# A minibinder along a strand of a RES family NAD+ phosphorylase

The target was a RES family NAD+ phosphorylase from *Burkholderia gladioli*, possibly a single domain of it.

Target sequence: MGLDSRAPCTSGAQYSGELYRYTMPEYAEGTWNLYQRNIDSNHRYSPPGVGAIYAGTTPQTSLAEVTSYEPLKGQVLVTKNFVINNVLDLTNPAARQALGVTVDQLTQPSHGGAAYDTTQAISTWAREQGYHAILAPSAQLQGGVNLISFKPLGR

Starting minibinder, 86 residues: MLSLRIAERVREGLKRGEFVTFPGLEPYVKIRIGGQSIYFSIEALLEALRRLLSSELESPPSDDEIEAAVEYLRRVARLFEESRRR

This is the structural model for those sequences.
Amino acid sequence: MGLDSRAPCTSGAQYSGELYRYTMPEYAEGTWNLYQRNIDSNHRYSPPGVGAIYAGTTPQTSLAEVTSYEPLKGQVLVTKNFVINNVLDLTNPAARQALGVTVDQLTQPSHGGAAYDTTQAISTWAREQGYHAILAPSAQLQGGVNLISFKPLGR
Amino acid sequence: MLSLRIAERVREGLKRGEFVTFPGLEPYVKIRIGGQSIYFSIEALLEALRRLLSSELESPPSDDEIEAAVEYLRRVARLFEESRRR
Repeated sequence: MGLDSRAPCTSGAQYSGELYRYTMPEYAEGTWNLYQRNIDSNHRYSPPGVGAIYAGTTPQTSLAEVTSYEPLKGQVLVTKNFVINNVLDLTNPAARQALGVTVDQLTQPSHGGAAYDTTQAISTWAREQGYHAILAPSAQLQGGVNLISFKPLGR
Repeated sequence: MLSLRIAERVREGLKRGEFVTFPGLEPYVKIRIGGQSIYFSIEALLEALRRLLSSELESPPSDDEIEAAVEYLRRVARLFEESRRR
């Protein structure tokens, strides 16, 4: 990874709009918070120990993400409007070119262990630069976009 | 019947709800709670009702009570679909 650790964090984009998550009904009010289970898990943009909140920018993206391993089992779709500053926008080709990554590298299937090396390196670098979130192509829906928040979005 | 009474309260709340269809997805019932919107499919709404009934009762609801709530919600969904065609 050819990231420059001195890049300014204040150059991030803004996301303004709705975000979508599927969750069990009893967790719907708190779905925008970061829980210990999220922190302990190994995910595409969050190695164990750091955590992130993953949300689709459309309902269809969120459905593809939540059903990638299992069908729905009573989850509801929750949405809220957000304004999120300091976003690393990986849907921007210029940002990907600057980081030396391709969409294929960002969307590698999770089988085989190493699929997350690139995306977790980007996430680690982004957190160090002061970004609050990443906007990224979905691995589960072509053309879909997720927002990955390093911060609770709560309330 | 206790479950029917709870289903009536849910129905009254849903009268102010909106039936919403996203492209490529099944219809949802939209309910606004605490500054966010929560979209329930029929099955998700039934599961939410089942869980609520279990937490509000000294014993779990009977299969008959669950079926009555299910049938009520199916009726609401059919009425919503019919009204959309007018």

All structures and outcomes here are computed rather than measured, and real binding may differ.

The binder's second strand lay alongside a target strand, with Ser37 and Tyr39 pairing through their backbones with target Thr79 and Leu77. Binder Ile38 and Phe40 rested on target Val76, while binder Gln36 reached target Ala28 and Trp32. Nearby, a binder loop carrying Phe22, Pro23 and Leu25 met the target helix at Pro59, Gln60 and Leu63.

Each step made replacements in the binder of the reference, the best design up to that point.

## 1. Glu47→Arg

Glu47→Arg enhanced predicted binding and became the reference. The glutamate, in the binder's second helix, had made no lasting contact, whereas arginine lay against target Gly74. Its longer reach may have helped.

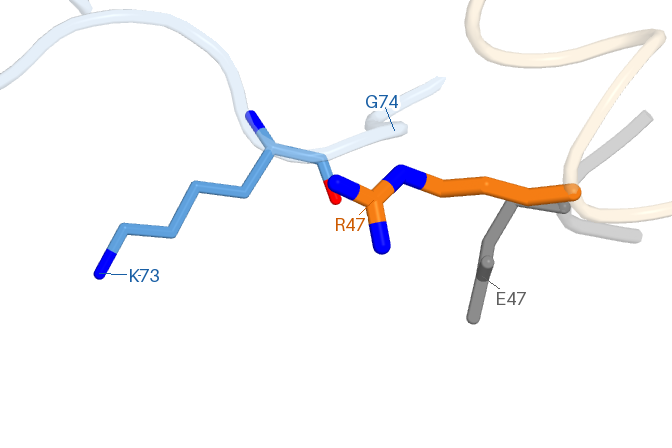
Glu47→Arg near target Lys73 and Gly74, with the old side chain gray, the new one orange and target residues blue. The close-ups each come from a single predicted structure, whose polar contacts are dashed; some don't hold up in repeat predictions, and the text doesn't count them.

## 2. Pro23→Glu

With Pro23→Glu, binding was expected to be poorer, and the reference stayed. The backbone hydrogen bond to target Gln60 survived, so the contacts offered no explanation. Proline's rigidity perhaps helped shape this loop.

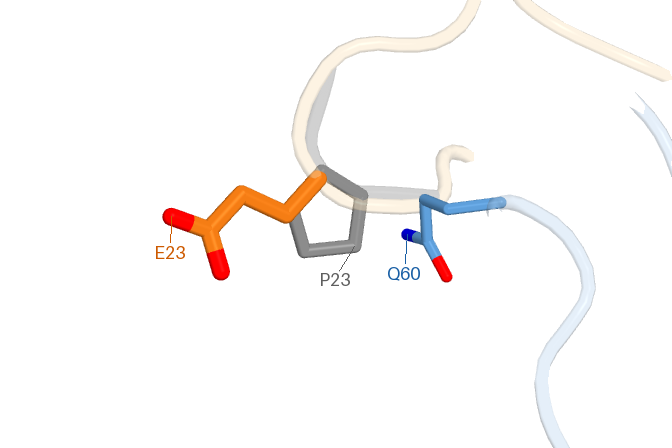
Pro23→Glu beside target Gln60.

## 3. Gln36→Glu and Glu43→Gln

Against Gln36→Glu with Glu43→Gln, the reference was predicted to be much the better binder, and was kept. The variant could not be placed reliably. Gln36 had hydrogen-bonded to target Trp32 and the Ala28 backbone; glutamate cannot donate such bonds and would bring negative charge near target Glu29. That makes it the likelier cause, since Glu43 had no regular contact, but neither was tested alone.

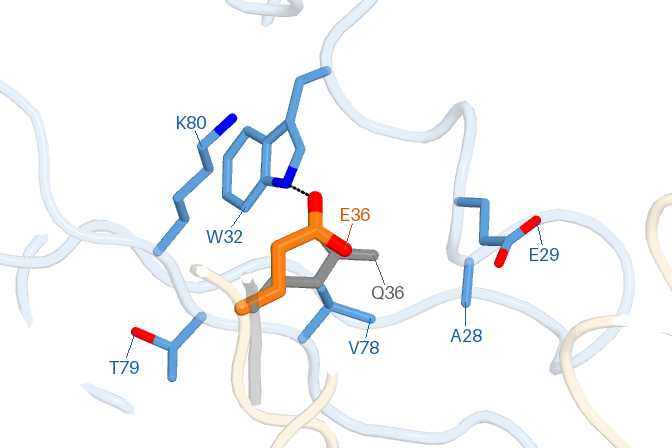
Gln36→Glu among target Ala28, Glu29, Trp32, Val78 and Lys80.

## 4. Gln36→Met and Ser37→Arg

Modelled engagement intensified with Gln36→Met and Ser37→Arg, and both were carried forward. Methionine gave up glutamine's hydrogen bonds but fitted against target Ala28, Glu29, Val78 and Lys80. Arginine preserved the strand pairing and added a salt bridge to target Glu18. Elsewhere, binder Arg5 and Arg51 paired with target Glu29 and Glu26, and binder Phe40 reached target Pro25. The credit could not be divided.

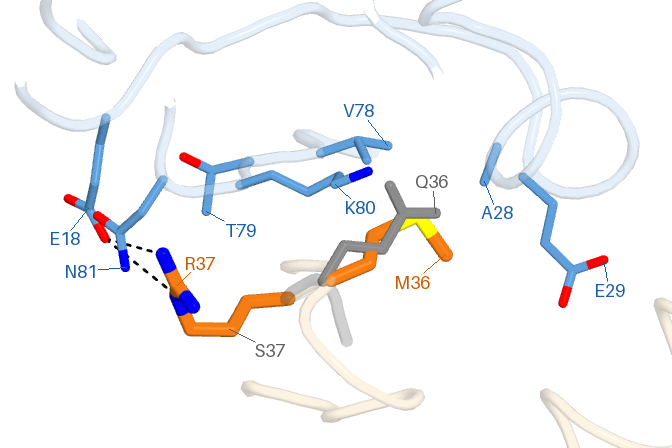
Gln36→Met and Ser37→Arg with target Glu18, Ala28, Glu29, Val78, Thr79 and Lys80.

## 5. Gly17→Pro, Phe19→Leu and Leu53→Ala

The prediction was that Gly17→Pro, Phe19→Leu and Leu53→Ala together strengthened binding, so they entered the reference. None of these loop positions held a contact before or after. Binder Arg37, however, gained a hydrogen bond to target Asn81, and binder Arg47 one to the backbone of target Lys73, suggesting an indirect adjustment of fit.

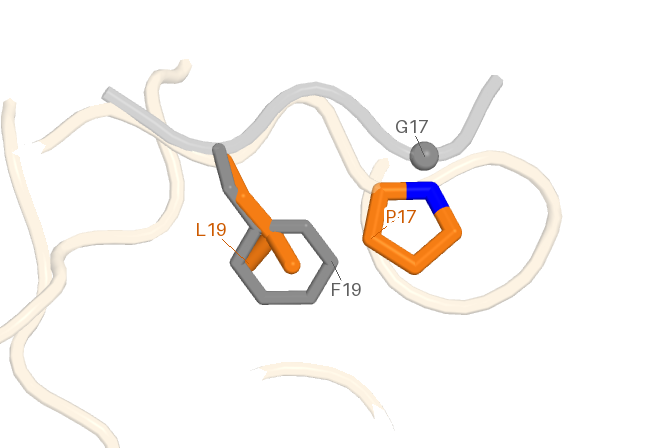
Gly17→Pro and Phe19→Leu, with no target residue close enough to draw.

## 6. Arg37→His

Arg37→His roughly preserved predicted binding and was not adopted. Histidine lost the links to target Glu18 and Asn81 but still paired with and leaned on Thr79. Arginine's polar contacts therefore seemed dispensable.

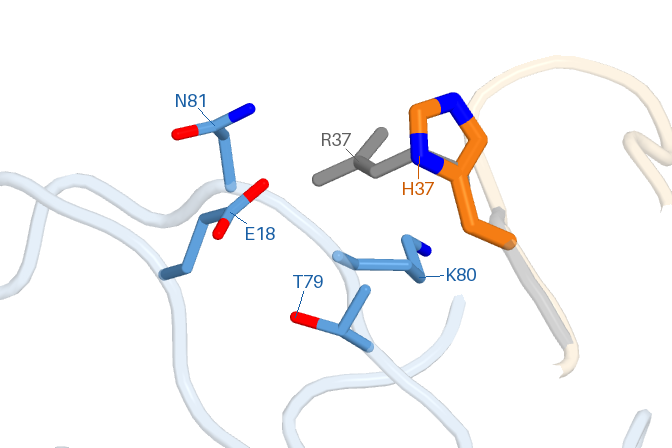
Arg37→His near target Glu18, Thr79 and Asn81.

## 7. Ser3→Thr and Pro17→Gly

Once Ser3→Thr and Pro17→Gly were made, computed binding was poorer, and both were dropped. Threonine failed to keep serine's hydrogen bond to target Glu29, while glycine restored flexibility to a loop away from the interface. Either could have mattered.

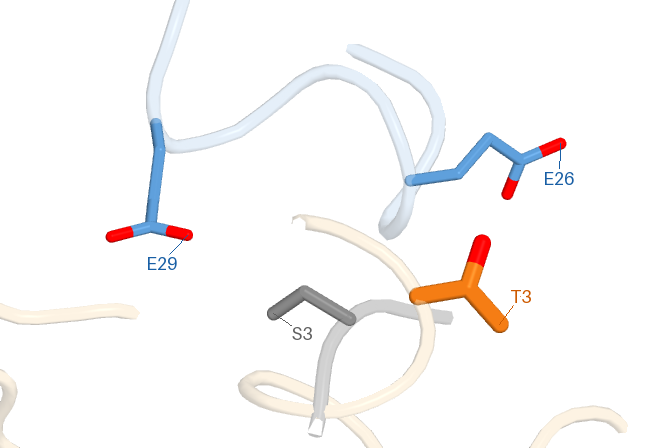
Ser3→Thr near target Glu26 and Glu29.

## 8. Glu12→Arg and Leu46→Ile

With Glu12→Arg and Leu46→Ile, the reference was outperformed in predicted binding and replaced. Neither helical position engaged the target in either form, leaving the gain unexplained by contacts. Altered charge or internal packing might have contributed.

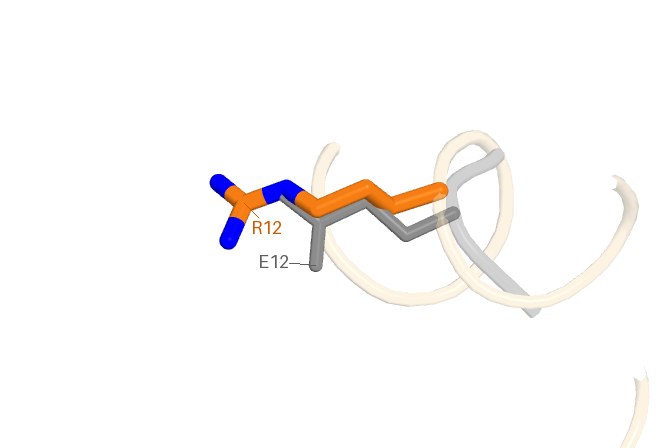
Glu12→Arg, with no target residue within drawing range.

## 9. Ile38→Arg

Modelled engagement waned sharply with Ile38→Arg, which was discarded. Isoleucine had sat against target Ala28 and Val76, and the variant found no dependable binding position. A long, charged side chain probably could not be accommodated on this nonpolar patch.

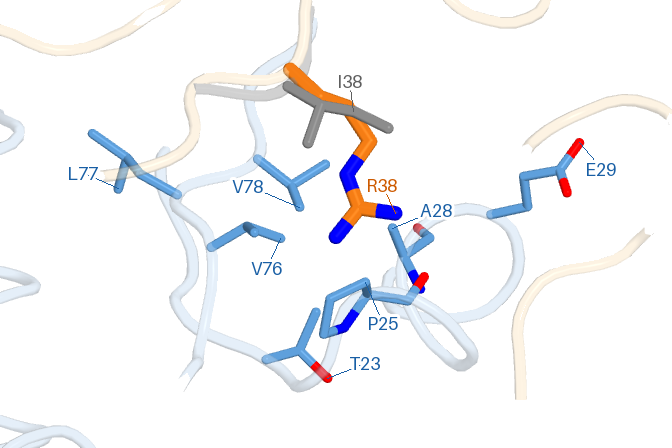
Ile38→Arg, with the variant laid onto the earlier design's pose, among target Pro25, Ala28, Val76 and Val78.

## 10. Pro23→Asn and Arg37→Glu

Pro23→Asn with Arg37→Glu was expected to weaken binding, so the reference stood. Both kept their backbone hydrogen bonds, but Glu37 lost the link to target Asn81 and put a like charge beside target Glu18. Repulsion could explain why this fared worse than histidine, although losing Pro23 had already been costly alone.

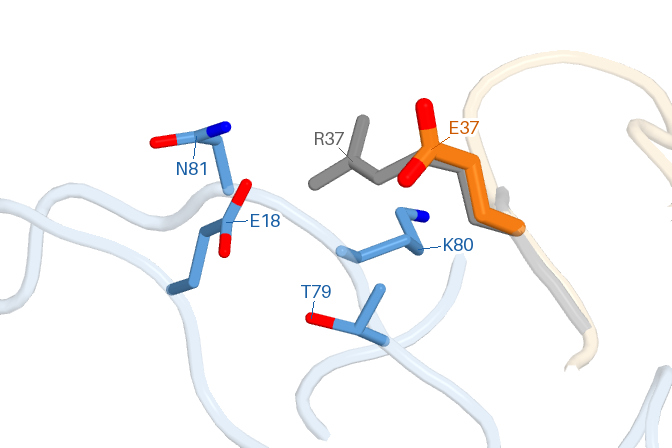
Arg37→Glu near target Glu18, Thr79 and Asn81.

## 11. Met36→Val

Met36→Val diminished predicted binding and was not kept. Valine only grazed target Ala28, Val78, Thr79 and Lys80, presumably being too short to fill methionine's space. Binder Ser3 and Ile6 also let go of target Glu29, and new contacts from binder Phe22 and Ile33 did not compensate.

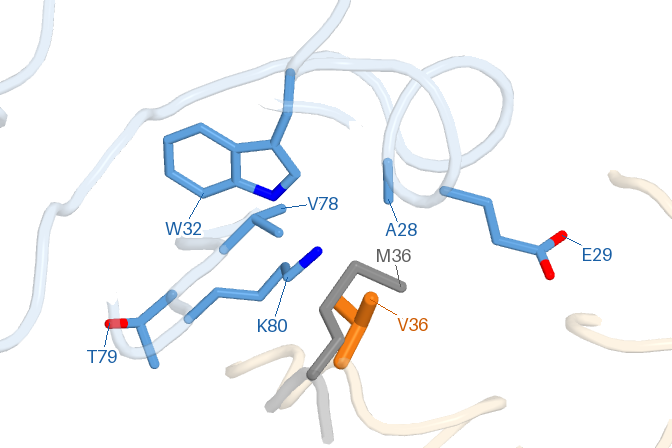
Met36→Val among target Ala28, Glu29, Val78, Thr79 and Lys80.

## 12. Leu25→Asp and Phe40→Met

With Leu25→Asp and Phe40→Met, binding was expected to be far poorer, and the reference remained. Aspartate abandoned leucine's contacts with target Pro59, Gln60 and Leu63, while methionine kept target Val76 but lost Pro25. Nonpolar coverage thus shrank on separate patches, a plausible cause that could not be pinned on either replacement.

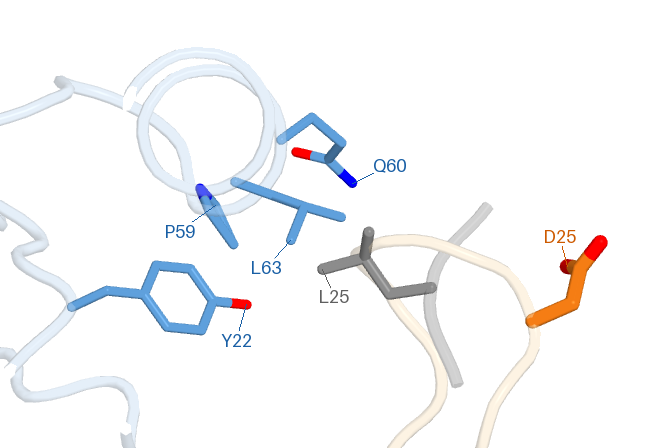
Leu25→Asp facing target Tyr22, Pro59, Gln60 and Leu63.

## 13. Phe22→Trp and Gly35→Gln

The Phe22→Trp and Gly35→Gln variant about matched the reference in predicted binding and did not displace it. Tryptophan stayed on target Pro59 and extended to Leu77; glutamine, like glycine, only brushed target Thr79 and Lys80. There appeared to be room for larger residues, without a net benefit.

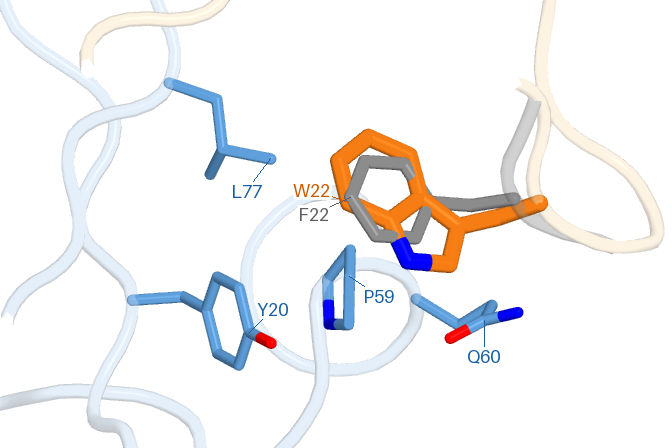
Phe22→Trp near target Pro59, Gln60 and Leu77.

## 14. Ala44→Thr

Computed engagement intensified with Ala44→Thr, which became the reference. In the second helix, alanine had rested on target Gly74, whereas threonine lightly touched Pro25, Gly74, Gln75 and Val76. Binder Met36 and Ile38 lost target Ala28, and binder Phe40 lost target Pro25, so the contacts did not clearly account for the gain.

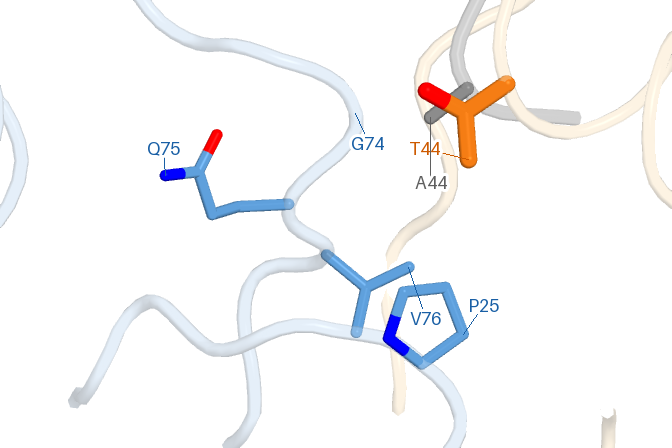
Ala44→Thr near target Pro25, Gly74, Gln75 and Val76.

## 15. Ser54→Arg

By the prediction, Ser54→Arg left binding essentially unchanged, and serine stayed. Neither side chain at this loop position made lasting contact with the target, so the added charge apparently had no partner there.

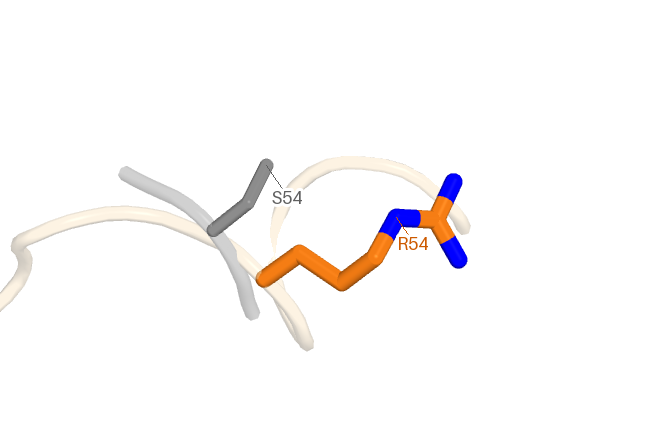
Ser54→Arg, with no target residue near enough to show.

## 16. Glu26→Ile

Glu26→Ile diminished modelled binding and was set aside. The binder's glutamate had only skimmed target Leu72, and isoleucine lost even that. So slight a contact explains little; a branched, nonpolar residue may simply have suited the loop less well.

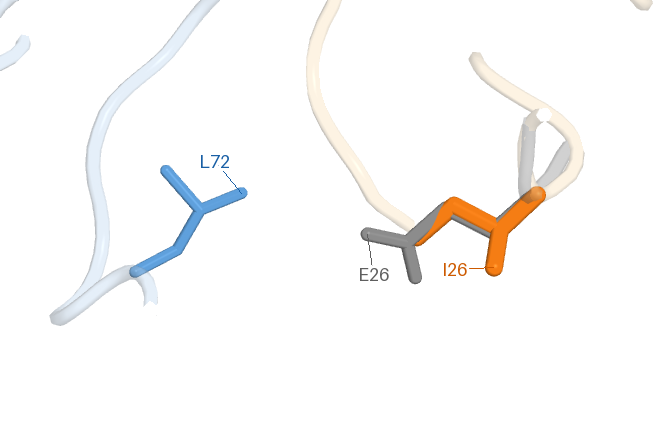
Binder Glu26→Ile near target Leu72.

## 17. Ser3→Ala and Glu26→Val

With Ser3→Ala and Glu26→Val, predicted binding was much poorer, and neither was retained. Alanine had no hydroxyl to offer target Glu29, which also lost binder Ile6. Valine, like isoleucine before it, missed target Leu72. The costs may have added up, though neither replacement was isolated.

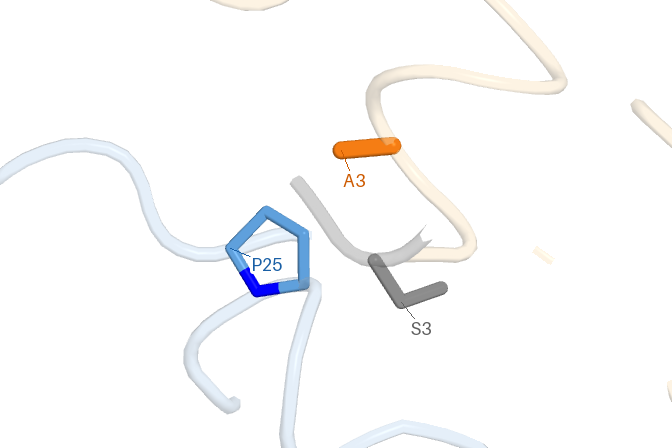
Ser3→Ala, with the old binder laid onto the new pose, near target Pro25.

## 18. Leu25→His

Against Leu25→His, the reference was predicted to remain the better binder. Histidine kept contact with target Pro59, Gln60 and Leu63 and added hydrogen bonds to Tyr22 and the Pro59 backbone. These perhaps failed to repay the cost of burying a polar ring where leucine had been.

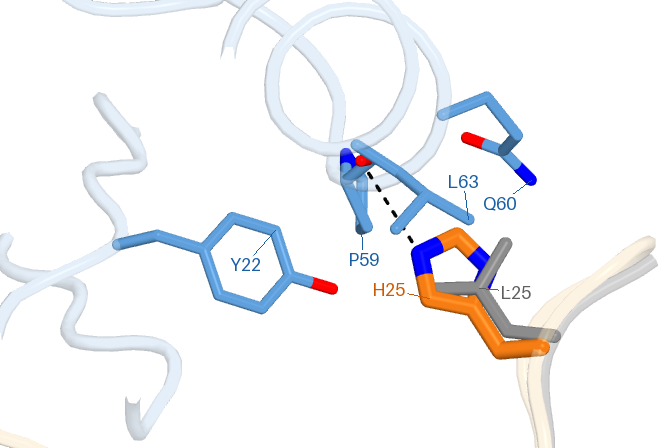
Leu25→His among target Tyr22, Pro59, Gln60 and Leu63.

## The best design

The design from step 14 was best overall, with a confidently modelled interface and predicted binding far better than at the start. It carried Glu12→Arg, Gly17→Pro, Phe19→Leu, Gln36→Met, Ser37→Arg, Ala44→Thr, Leu46→Ile, Glu47→Arg and Leu53→Ala.

Final sequence: MLSLRIAERVRRGLKRPELVTFPGLEPYVKIRIGGMRIYFSIETLIRALRRLASSELESPPSDDEIEAAVEYLRRVARLFEESRRR

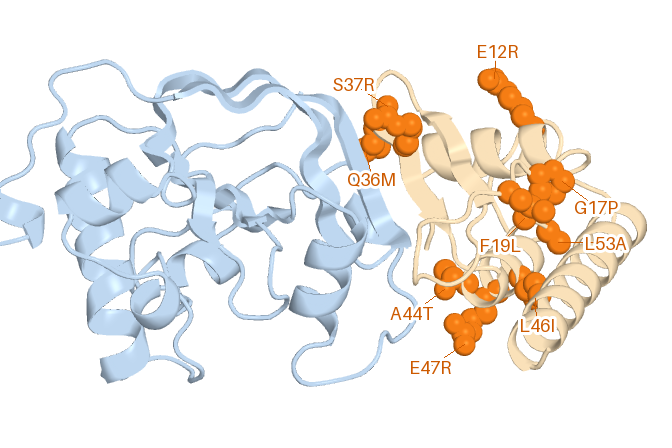
The whole final complex, with the target pale blue, the binder pale orange and side chains that differ from the start as orange spheres.

## What this target wants

The predictions favored a strand pairing with target Leu77 and Thr79 through binder positions 39 and 37, with Ile38 and Phe40 covering target Val76. Position 36 did best with a long, uncharged side chain against target Val78 and Lys80. Position 37, near target Glu18, accepted arginine or histidine.

At the target helix, the predictions favored an aromatic residue at binder position 22, proline at 23 and leucine at 25. Target Glu29 was met by the binder's Ser3 hydroxyl, Arg5 charge and Ile6 side chain. Thr44 and Arg47 were preferred at the rim, though neither held a firm contact in the final model.

The replacements to avoid, on these predictions, were arginine at 38, valine at 36, histidine at 25, glutamate at 23 and isoleucine at 26. Acidic residues at 25, 36 or 37 and the loss of Ser3 were also suspect, but appeared only alongside other changes.